# Nanobody design against arsenate reductase

The target is arsenate reductase from Pseudomonadota.

Target sequence: MQESPLSTKEKHILSCYGIKNCDTMKKAMNWLTENGFAYEFIDYKKAGVAEANLPDWSARAGWEKLLNTRGLMWKKLTDEERSAVDQSKALRLMAQYPSLIKRPVLDTGSKLLVGFSPETYAAELK

Starting nanobody, numbered sequentially rather than by an antibody scheme: EVQVVESGGGLVQPGGSLRLSCAASGFTSSEGILWMGWYRQAPGNQHERVAIIFDDGITGYPDSVKGRFTISRDNAKNTGYLQMNSLKSEDTAVYYCATVISLRGGILKFYWGQGTQVTVSS

The predicted pose of the binder on its target:
């Protein structure tokens, strides 16, 4: 019904979600530019961005694909926080700590790509 | 149809208090709020999250409001509250409640209200 004041994007270009100053993000955005794709970078550490999108992302890609269990933030969690993770808990953790979201999350409108691989981007975008 | 409605905004003097309410409705007793957040926006500024509460009771606040704002929820009423104490002119903004609700079939959806104005002015 009413547009959320927390998130508005154009559906005519790709939406590339992530964080600034990350090597993987630079590689993904450089690949998009070099291959002629128009995109908008959206920082999901900004207030409300992760919270608003996580439900849709989980439905489209699955929470297991979204949750980054190999990074520094995961290692900083307590044993209790890391145990018995299901969809609800994963989404709570990612909303609490957006750096737990694998980056980038690329929304093409029809597809959602999580993480960067030149091979995957070429196969799914070309 | 799921609805989220804020109330409790108004005009208050610096140092005063307000309690905002966020009523969520239109879902069954087997469905529920996974998390609820309060966000604010003053003209010309970006949105700022000022409180969040999860269904396991964990809360979060930014430094700008920590110690002054308290979020709580009443699961029986599907209502959340933001108690705002020691209000400052910098707290003047439209306050929005936003929720993620777990619906039947394991579907999660994000909902948010139309906002309530809080004005802190002498």
């Amino acid at each position: 019904m009413q547009e959320s004041p927390l998130s508005t994007k154009e559906k005519h270009i790709l939406s590339c979600y992530g964080i600034k100053n990350c090597d993987t993000m630079k590689k993904a955005m450089n690949w998009l530019t070099e291959n002629g794709f128009a995109y908008e970078f959206i920082d999901y550490k900004k207030a409300g961005v992760a919270e608003a999108n996580l439900p849709d992302w989980s439905a489209r890609a699955g929470w297991e694909k979204l949750l980054n269990t190999r990074g520094l933030m995961w290692k900083k969690l307590t044993d209790e926080e890391r145990s018995a993770v299901d969809q609800s808990k994963a989404l709570r953790l990612m909303a609490q700590y957006p750096s737990l979201i694998k980056r980038p999350v690329l929304d093409t409108g029809s597809k959602l790509l999580v993480g960067f691989s030149p091979e995957t981007y070429a196969a799914e975008l070309k | 149809e799921v609805q989220v409605v804020e109330s409790g905004g108004g005009l208050v003097q610096p140092g005063g208090s307000l309690r905002l309410s966020c009523a969520a409705s239109g879902f069954t007793s087997s469905e529920g709020i996974l998390w609820m957040g309060w966000y604010r926006q003053a003209p010309g500024n970006q949105h700022e999250r000022v409180a969040i509460i999860f269904d396991d009771g964990i809360t979060g606040y930014p430094d700008s409001v920590k110690g002054r704002f308290t979020i709580s929820r009443d699961n029986a009423k599907n209502t959340g509250y933001l108690q705002m104490n020691s209000l400052k002119s910098e707290d003047t903004a439209v306050y929005y409640c936003a929720t993620v609700i777990s619906l039947r079939g394991g579907i999660l959806k994000f909902y948010w209200g139309q906002g309530t104005q809080v004005t802190v002015s002498s």

All structures and binding effects described here are computed predictions, not measurements.

## Phe54 to Asn

Changing the binder's Phe54 to Asn ranks far lower than the starting design, our initial reference. In CDR2, Phe54 lies against the target's helical residues Arg92, Ala95 and Gln96. The candidate has no reliable pose, but a small amide probably cannot replace the ring's broad nonpolar surface.

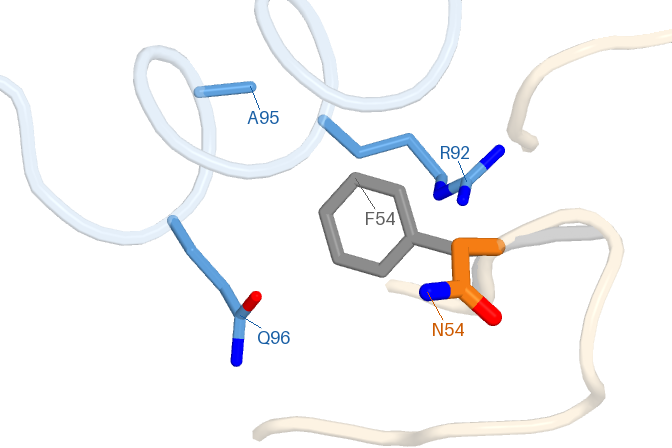
Phe54 to Asn overlaid on the reference pose, with the old side chain gray, the new one orange and target Arg92, Ala95 and Gln96 blue. Only one of the repeated predictions is pictured each time, with dashes for its possible hydrogen bonds; only those that persist from model to model count as bonds in the text.

## Phe54 to Trp

With Trp replacing binder Phe54, predicted affinity falls sharply. The new contacts are uncertain. Aromatic character alone seems insufficient, and the larger indole may not fit the patch around target Ala95.

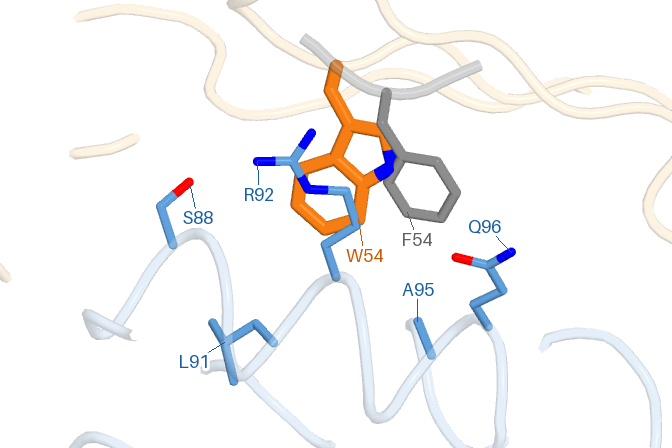
Phe54 to Trp beside target Ser88, Leu91, Arg92, Ala95 and Gln96.

## Phe54 to Asp

The calculation strongly disfavors changing binder Phe54 to Asp. A carboxylate could in principle pair with target Arg92, but no dependable pose emerges. Binder Asp55 and Asp56 already form salt bridges with that arginine, so another acid may add little while sacrificing the ring's packing.

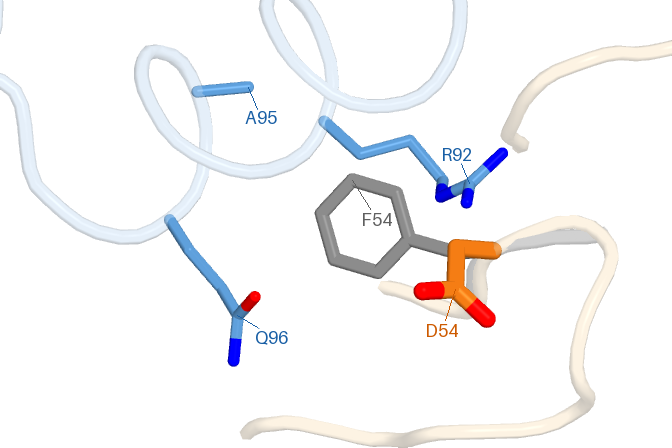
Phe54 to Asp overlaid on the reference pose, near target Arg92, Ala95 and Gln96.

## Trp35 to Lys, Phe54 to Tyr and Val100 to Asp

This candidate combines Trp35 to Lys, Phe54 to Tyr and Val100 to Asp, and ranks much lower. In the reference, Trp35 in CDR1 rests on target Glu51, Leu91, Arg92 and Ala95, while Val100 in CDR3 meets target Pro55. Burying charges there may be costly, but the pose is unresolved and no single change can be blamed.

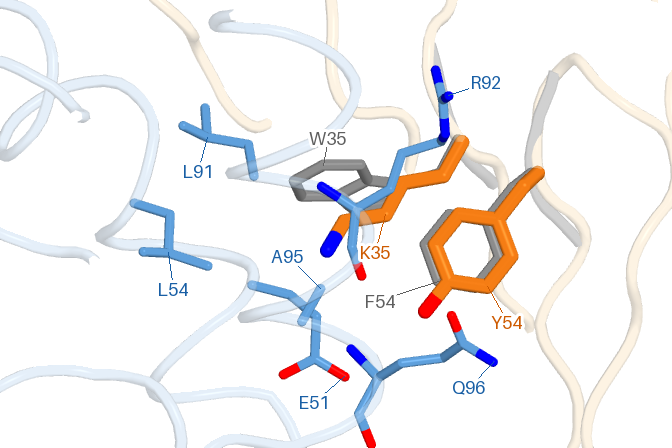
Trp35 to Lys and Phe54 to Tyr overlaid on the reference pose, with target Glu51, Leu91, Arg92 and Ala95.

## Ser102 to Val, Arg104 to Ser and Leu108 to Pro

Together, the CDR3 changes Ser102 to Val, Arg104 to Ser and Leu108 to Pro are predicted to be advantageous, and this candidate becomes the reference. Pro108 keeps leucine's contacts with target Pro55 and Gln87 and adds Leu91. Val102 grazes target Ser88, where serine had no steady partner, and position 104 makes no lasting contact before or after.

Elsewhere, binder Leu34 gains packing against target Leu91 and binder Ile52 against target Glu51, while binder Tyr39 loses its hydrogen bond to Glu51. Proline may stiffen the loop in a useful shape, although its contribution is not isolated.

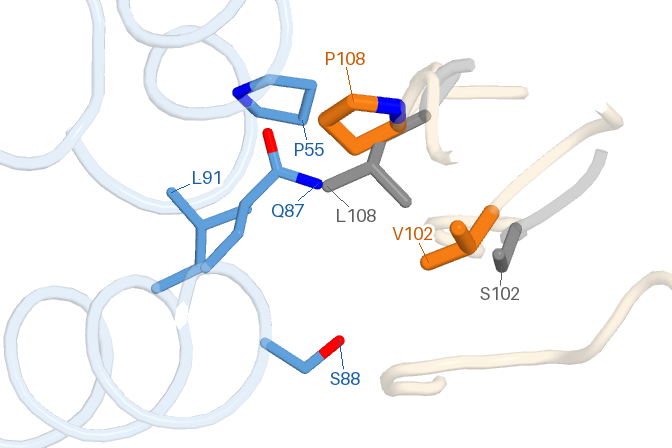
Leu108 to Pro and Ser102 to Val with target Pro55, Gln87, Ser88 and Leu91.

## Leu34 to His

The modelled interaction gets much weaker when binder Leu34 becomes His. This CDR1 leucine sits against target Ser88 and Leu91. Histidine still touches Ser88 and hydrogen bonds to its backbone, but that apparently does not repay the lost nonpolar contact with Leu91.

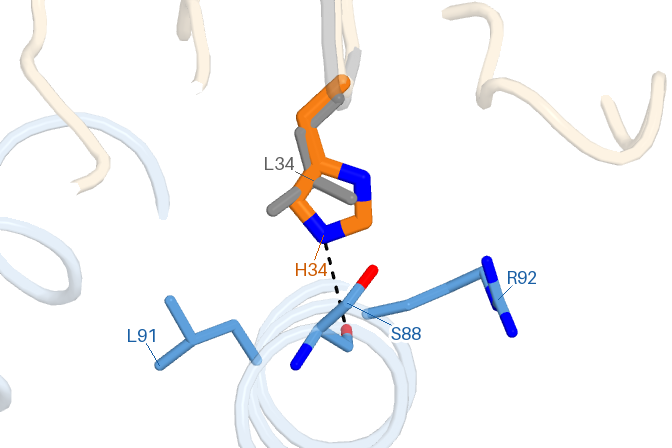
Leu34 to His beside target Ser88, Leu91 and Arg92.

## Leu34 to Gln

Changing binder Leu34 to Gln ranks far below the reference. Glutamine hydrogen bonds to both the backbone and side chain of target Ser88, yet leucine's packing disappears, as does binder Ile52's contact with target Glu51. Polar groups must shed water to form such bonds, which may cancel their benefit.

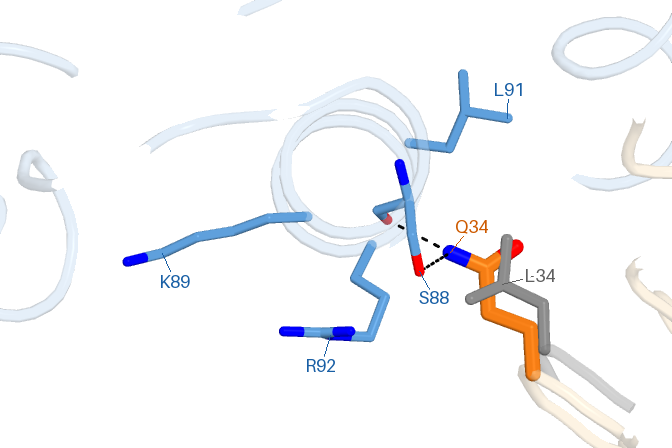
Leu34 to Gln with target Ser88, Lys89, Leu91 and Arg92.

## Phe54 to Thr

Replacing binder Phe54 with Thr is predicted to be highly damaging. The candidate cannot be placed with confidence. A short, branched side chain probably cannot span target Arg92, Ala95 and Gln96 as the ring does.

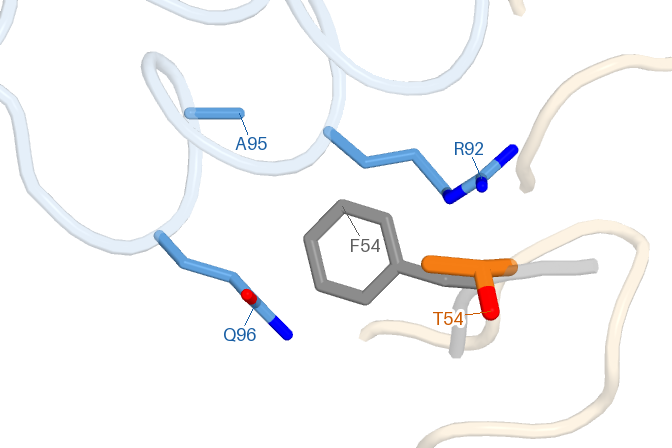
Phe54 to Thr near target Arg92, Ala95 and Gln96.

## Leu34 to Thr

When binder Leu34 becomes Thr, predicted affinity falls steeply. Threonine loses target Ser88 and Leu91 without finding another steady partner, and the pose shifts. Binder Asp55 loses its salt bridge to target Arg92, and binder Gly106 its backbone hydrogen bond to target Gln87, suggesting that leucine helps seat the neighboring loops.

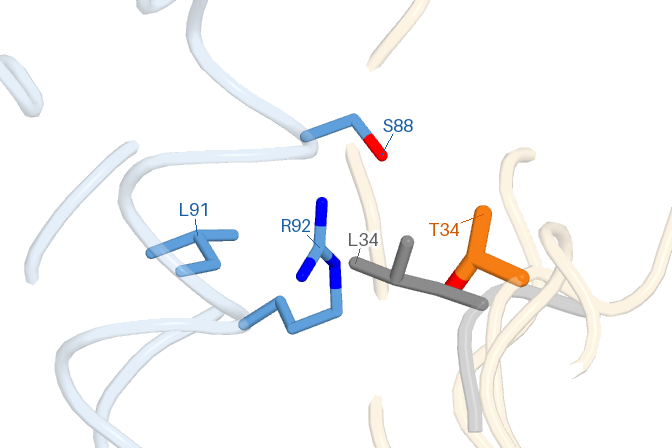
Leu34 to Thr beside target Ser88, Leu91 and Arg92.

## Phe110 to Leu

Changing Phe110 to Leu in CDR3 ranks higher and gives a new reference. Phenylalanine touches target Glu51 and Ala52, whereas leucine keeps only Ala52. However, binder Trp35 now reaches target Pro55, and framework residues engage target Gly48: Tyr39 hydrogen bonds to its backbone and Arg49 lies against it. The smaller side chain may let the surrounding surfaces settle together.

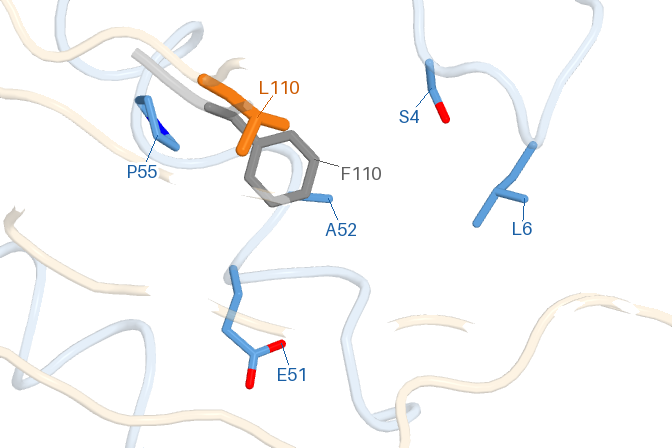
Phe110 to Leu with target Glu51, Ala52 and Pro55.

## Leu34 to Arg, Pro108 to Leu and Lys109 to Asn

The combination of Leu34 to Arg, Pro108 to Leu and Lys109 to Asn is strongly disfavored by the calculation. In the reference, binder Leu34 and Pro108 both contact target Leu91, while binder Lys109 only brushes target Met1, Gln2 and Pro55. Disrupted packing around Leu91 is plausible, but there is no trustworthy pose and the effects cannot be separated.

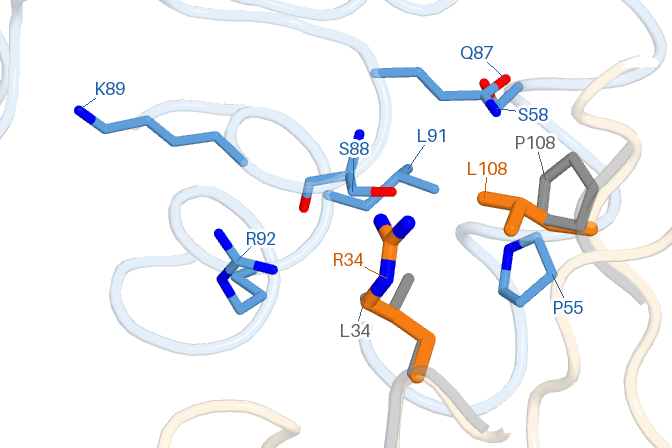
Pro108 to Leu and Leu34 to Arg overlaid on the reference pose, near target Pro55, Gln87, Ser88 and Leu91.

## Trp35 to Arg

With binder Trp35 changed to Arg, the modelled interaction gets far weaker. The reference indole bridges target Glu51, Pro55, Leu91 and Ala95. Arginine yields no settled pose despite the nearby glutamate, probably because this largely nonpolar site suits a rigid ring more than a flexible, charged chain.

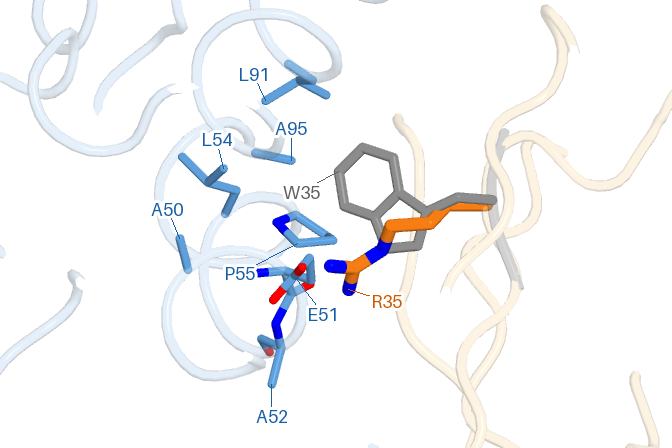
Trp35 to Arg overlaid on the reference pose, with target Glu51, Pro55, Leu91 and Ala95.

## Val100 to Ile

Changing binder Val100 to Ile ranks much lower. Both side chains touch target Pro55, so the contacts do not explain the result. There may be little room for the extra carbon.

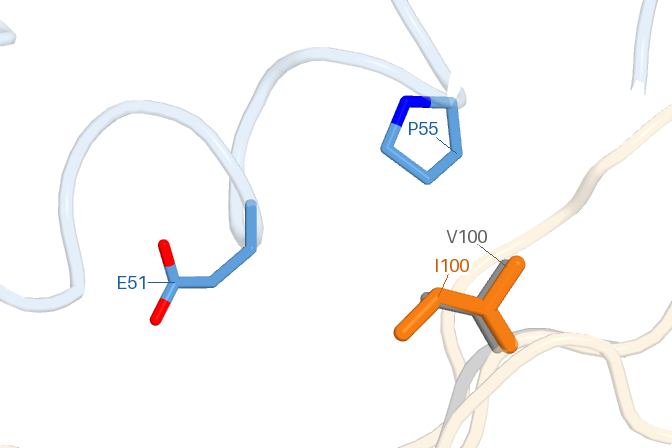
Val100 to Ile beside target Glu51 and Pro55.

## Leu34 to Asp, Pro108 to Tyr and Lys109 to Met

With Leu34 to Asp, Pro108 to Tyr and Lys109 to Met in the binder, predicted affinity falls greatly. The binding geometry is unresolved. Placing a charge and a bulky ring at positions that contacted target Leu91 could spoil the fit, though the individual effects remain unknown.

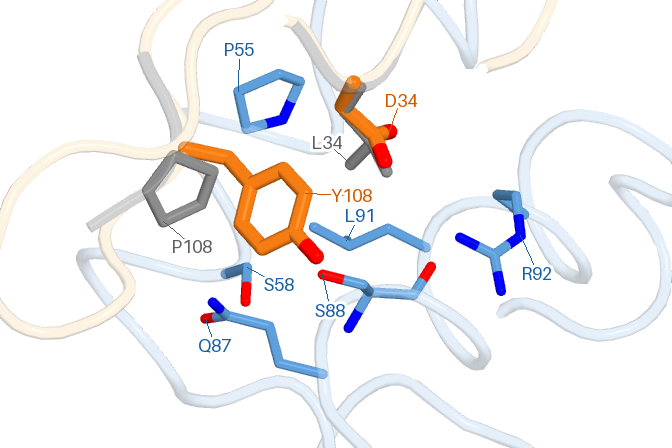
Pro108 to Tyr and Leu34 to Asp overlaid on the reference pose, near target Pro55, Gln87, Ser88 and Leu91.

## Trp35 to His, Pro108 to Tyr and Leu110 to Gly

Combining Trp35 to His, Pro108 to Tyr and Leu110 to Gly is predicted to be severely damaging. Between them, the replaced binder residues cover target Ala52, Pro55 and Leu91, and the candidate has no convincing pose. Shrinking two side chains while enlarging another may create both gaps and crowding.

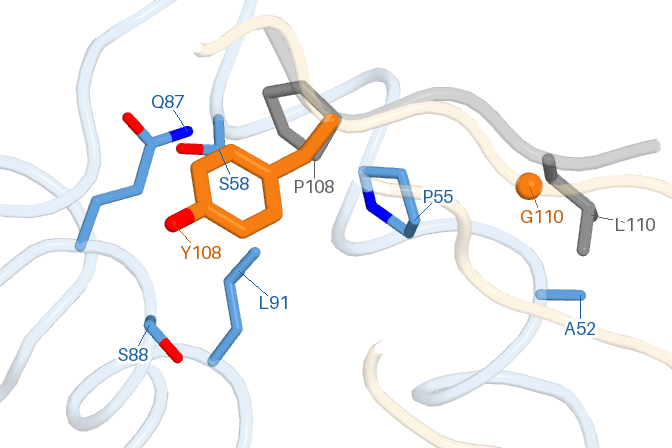
Pro108 to Tyr and Leu110 to Gly with target Ala52, Pro55, Gln87 and Leu91.

## Ile58 to Pro

Changing Ile58 to Pro in CDR2 is favored by the calculation and is carried forward. Both residues rest against target Gln96, so the contacts offer no explanation. Proline may steady the loop bearing binder Phe54, Asp55 and Asp56.

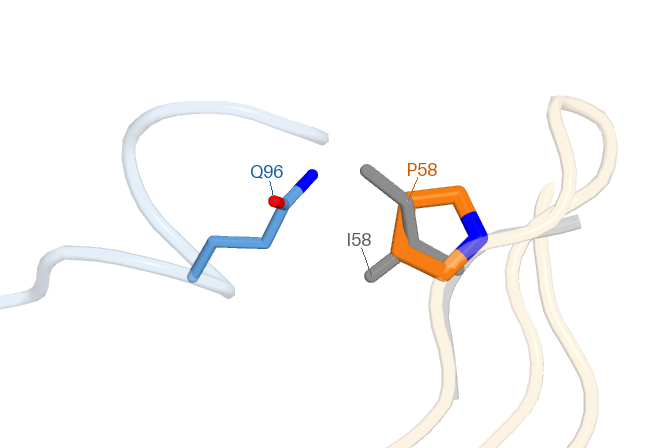
Ile58 to Pro beside target Gln96.

## Final design

The best design carries Ile58 to Pro, Ser102 to Val, Arg104 to Ser, Leu108 to Pro and Phe110 to Leu. It ranks far higher than the start, and its interface is predicted with confidence.

Final sequence: EVQVVESGGGLVQPGGSLRLSCAASGFTSSEGILWMGWYRQAPGNQHERVAIIFDDGPTGYPDSVKGRFTISRDNAKNTGYLQMNSLKSEDTAVYYCATVIVLSGGIPKLYWGQGTQVTVSS

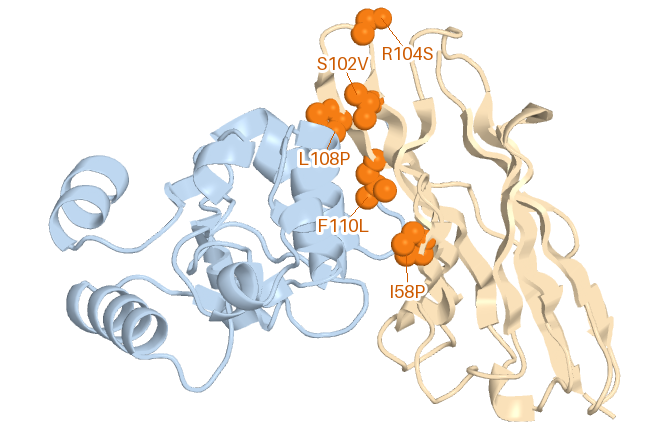
The final complex, with the target pale blue, the binder pale orange and side chains that differ from the start as orange spheres.

## What this target wants from a binder

The predictions favor closely fitted nonpolar side chains against the target's helices: binder Leu34 on Ser88 and Leu91, binder Trp35 across Glu51, Pro55, Leu91 and Ala95, and binder Phe54 on Arg92, Ala95 and Gln96. In CDR3, they prefer Val to Ile at position 100 and Leu to Phe at 110. Proline is favored at binder position 58 and, as part of a combined change, at 108.

Modelled salt bridges flank this core, joining binder Asp55 and Asp56 to target Arg92 and binder Arg49 to target Glu51. Framework Tyr39 and Trp112 engage target loops. No candidate tests these supporting positions directly.

The predictions argue against polar replacements for binder Leu34, even those that add hydrogen bonds, and against trading Trp35 or Phe54 for a charge merely because an opposite charge lies nearby. They also disfavor small polar residues at position 54 and extra bulk at 54 or 100.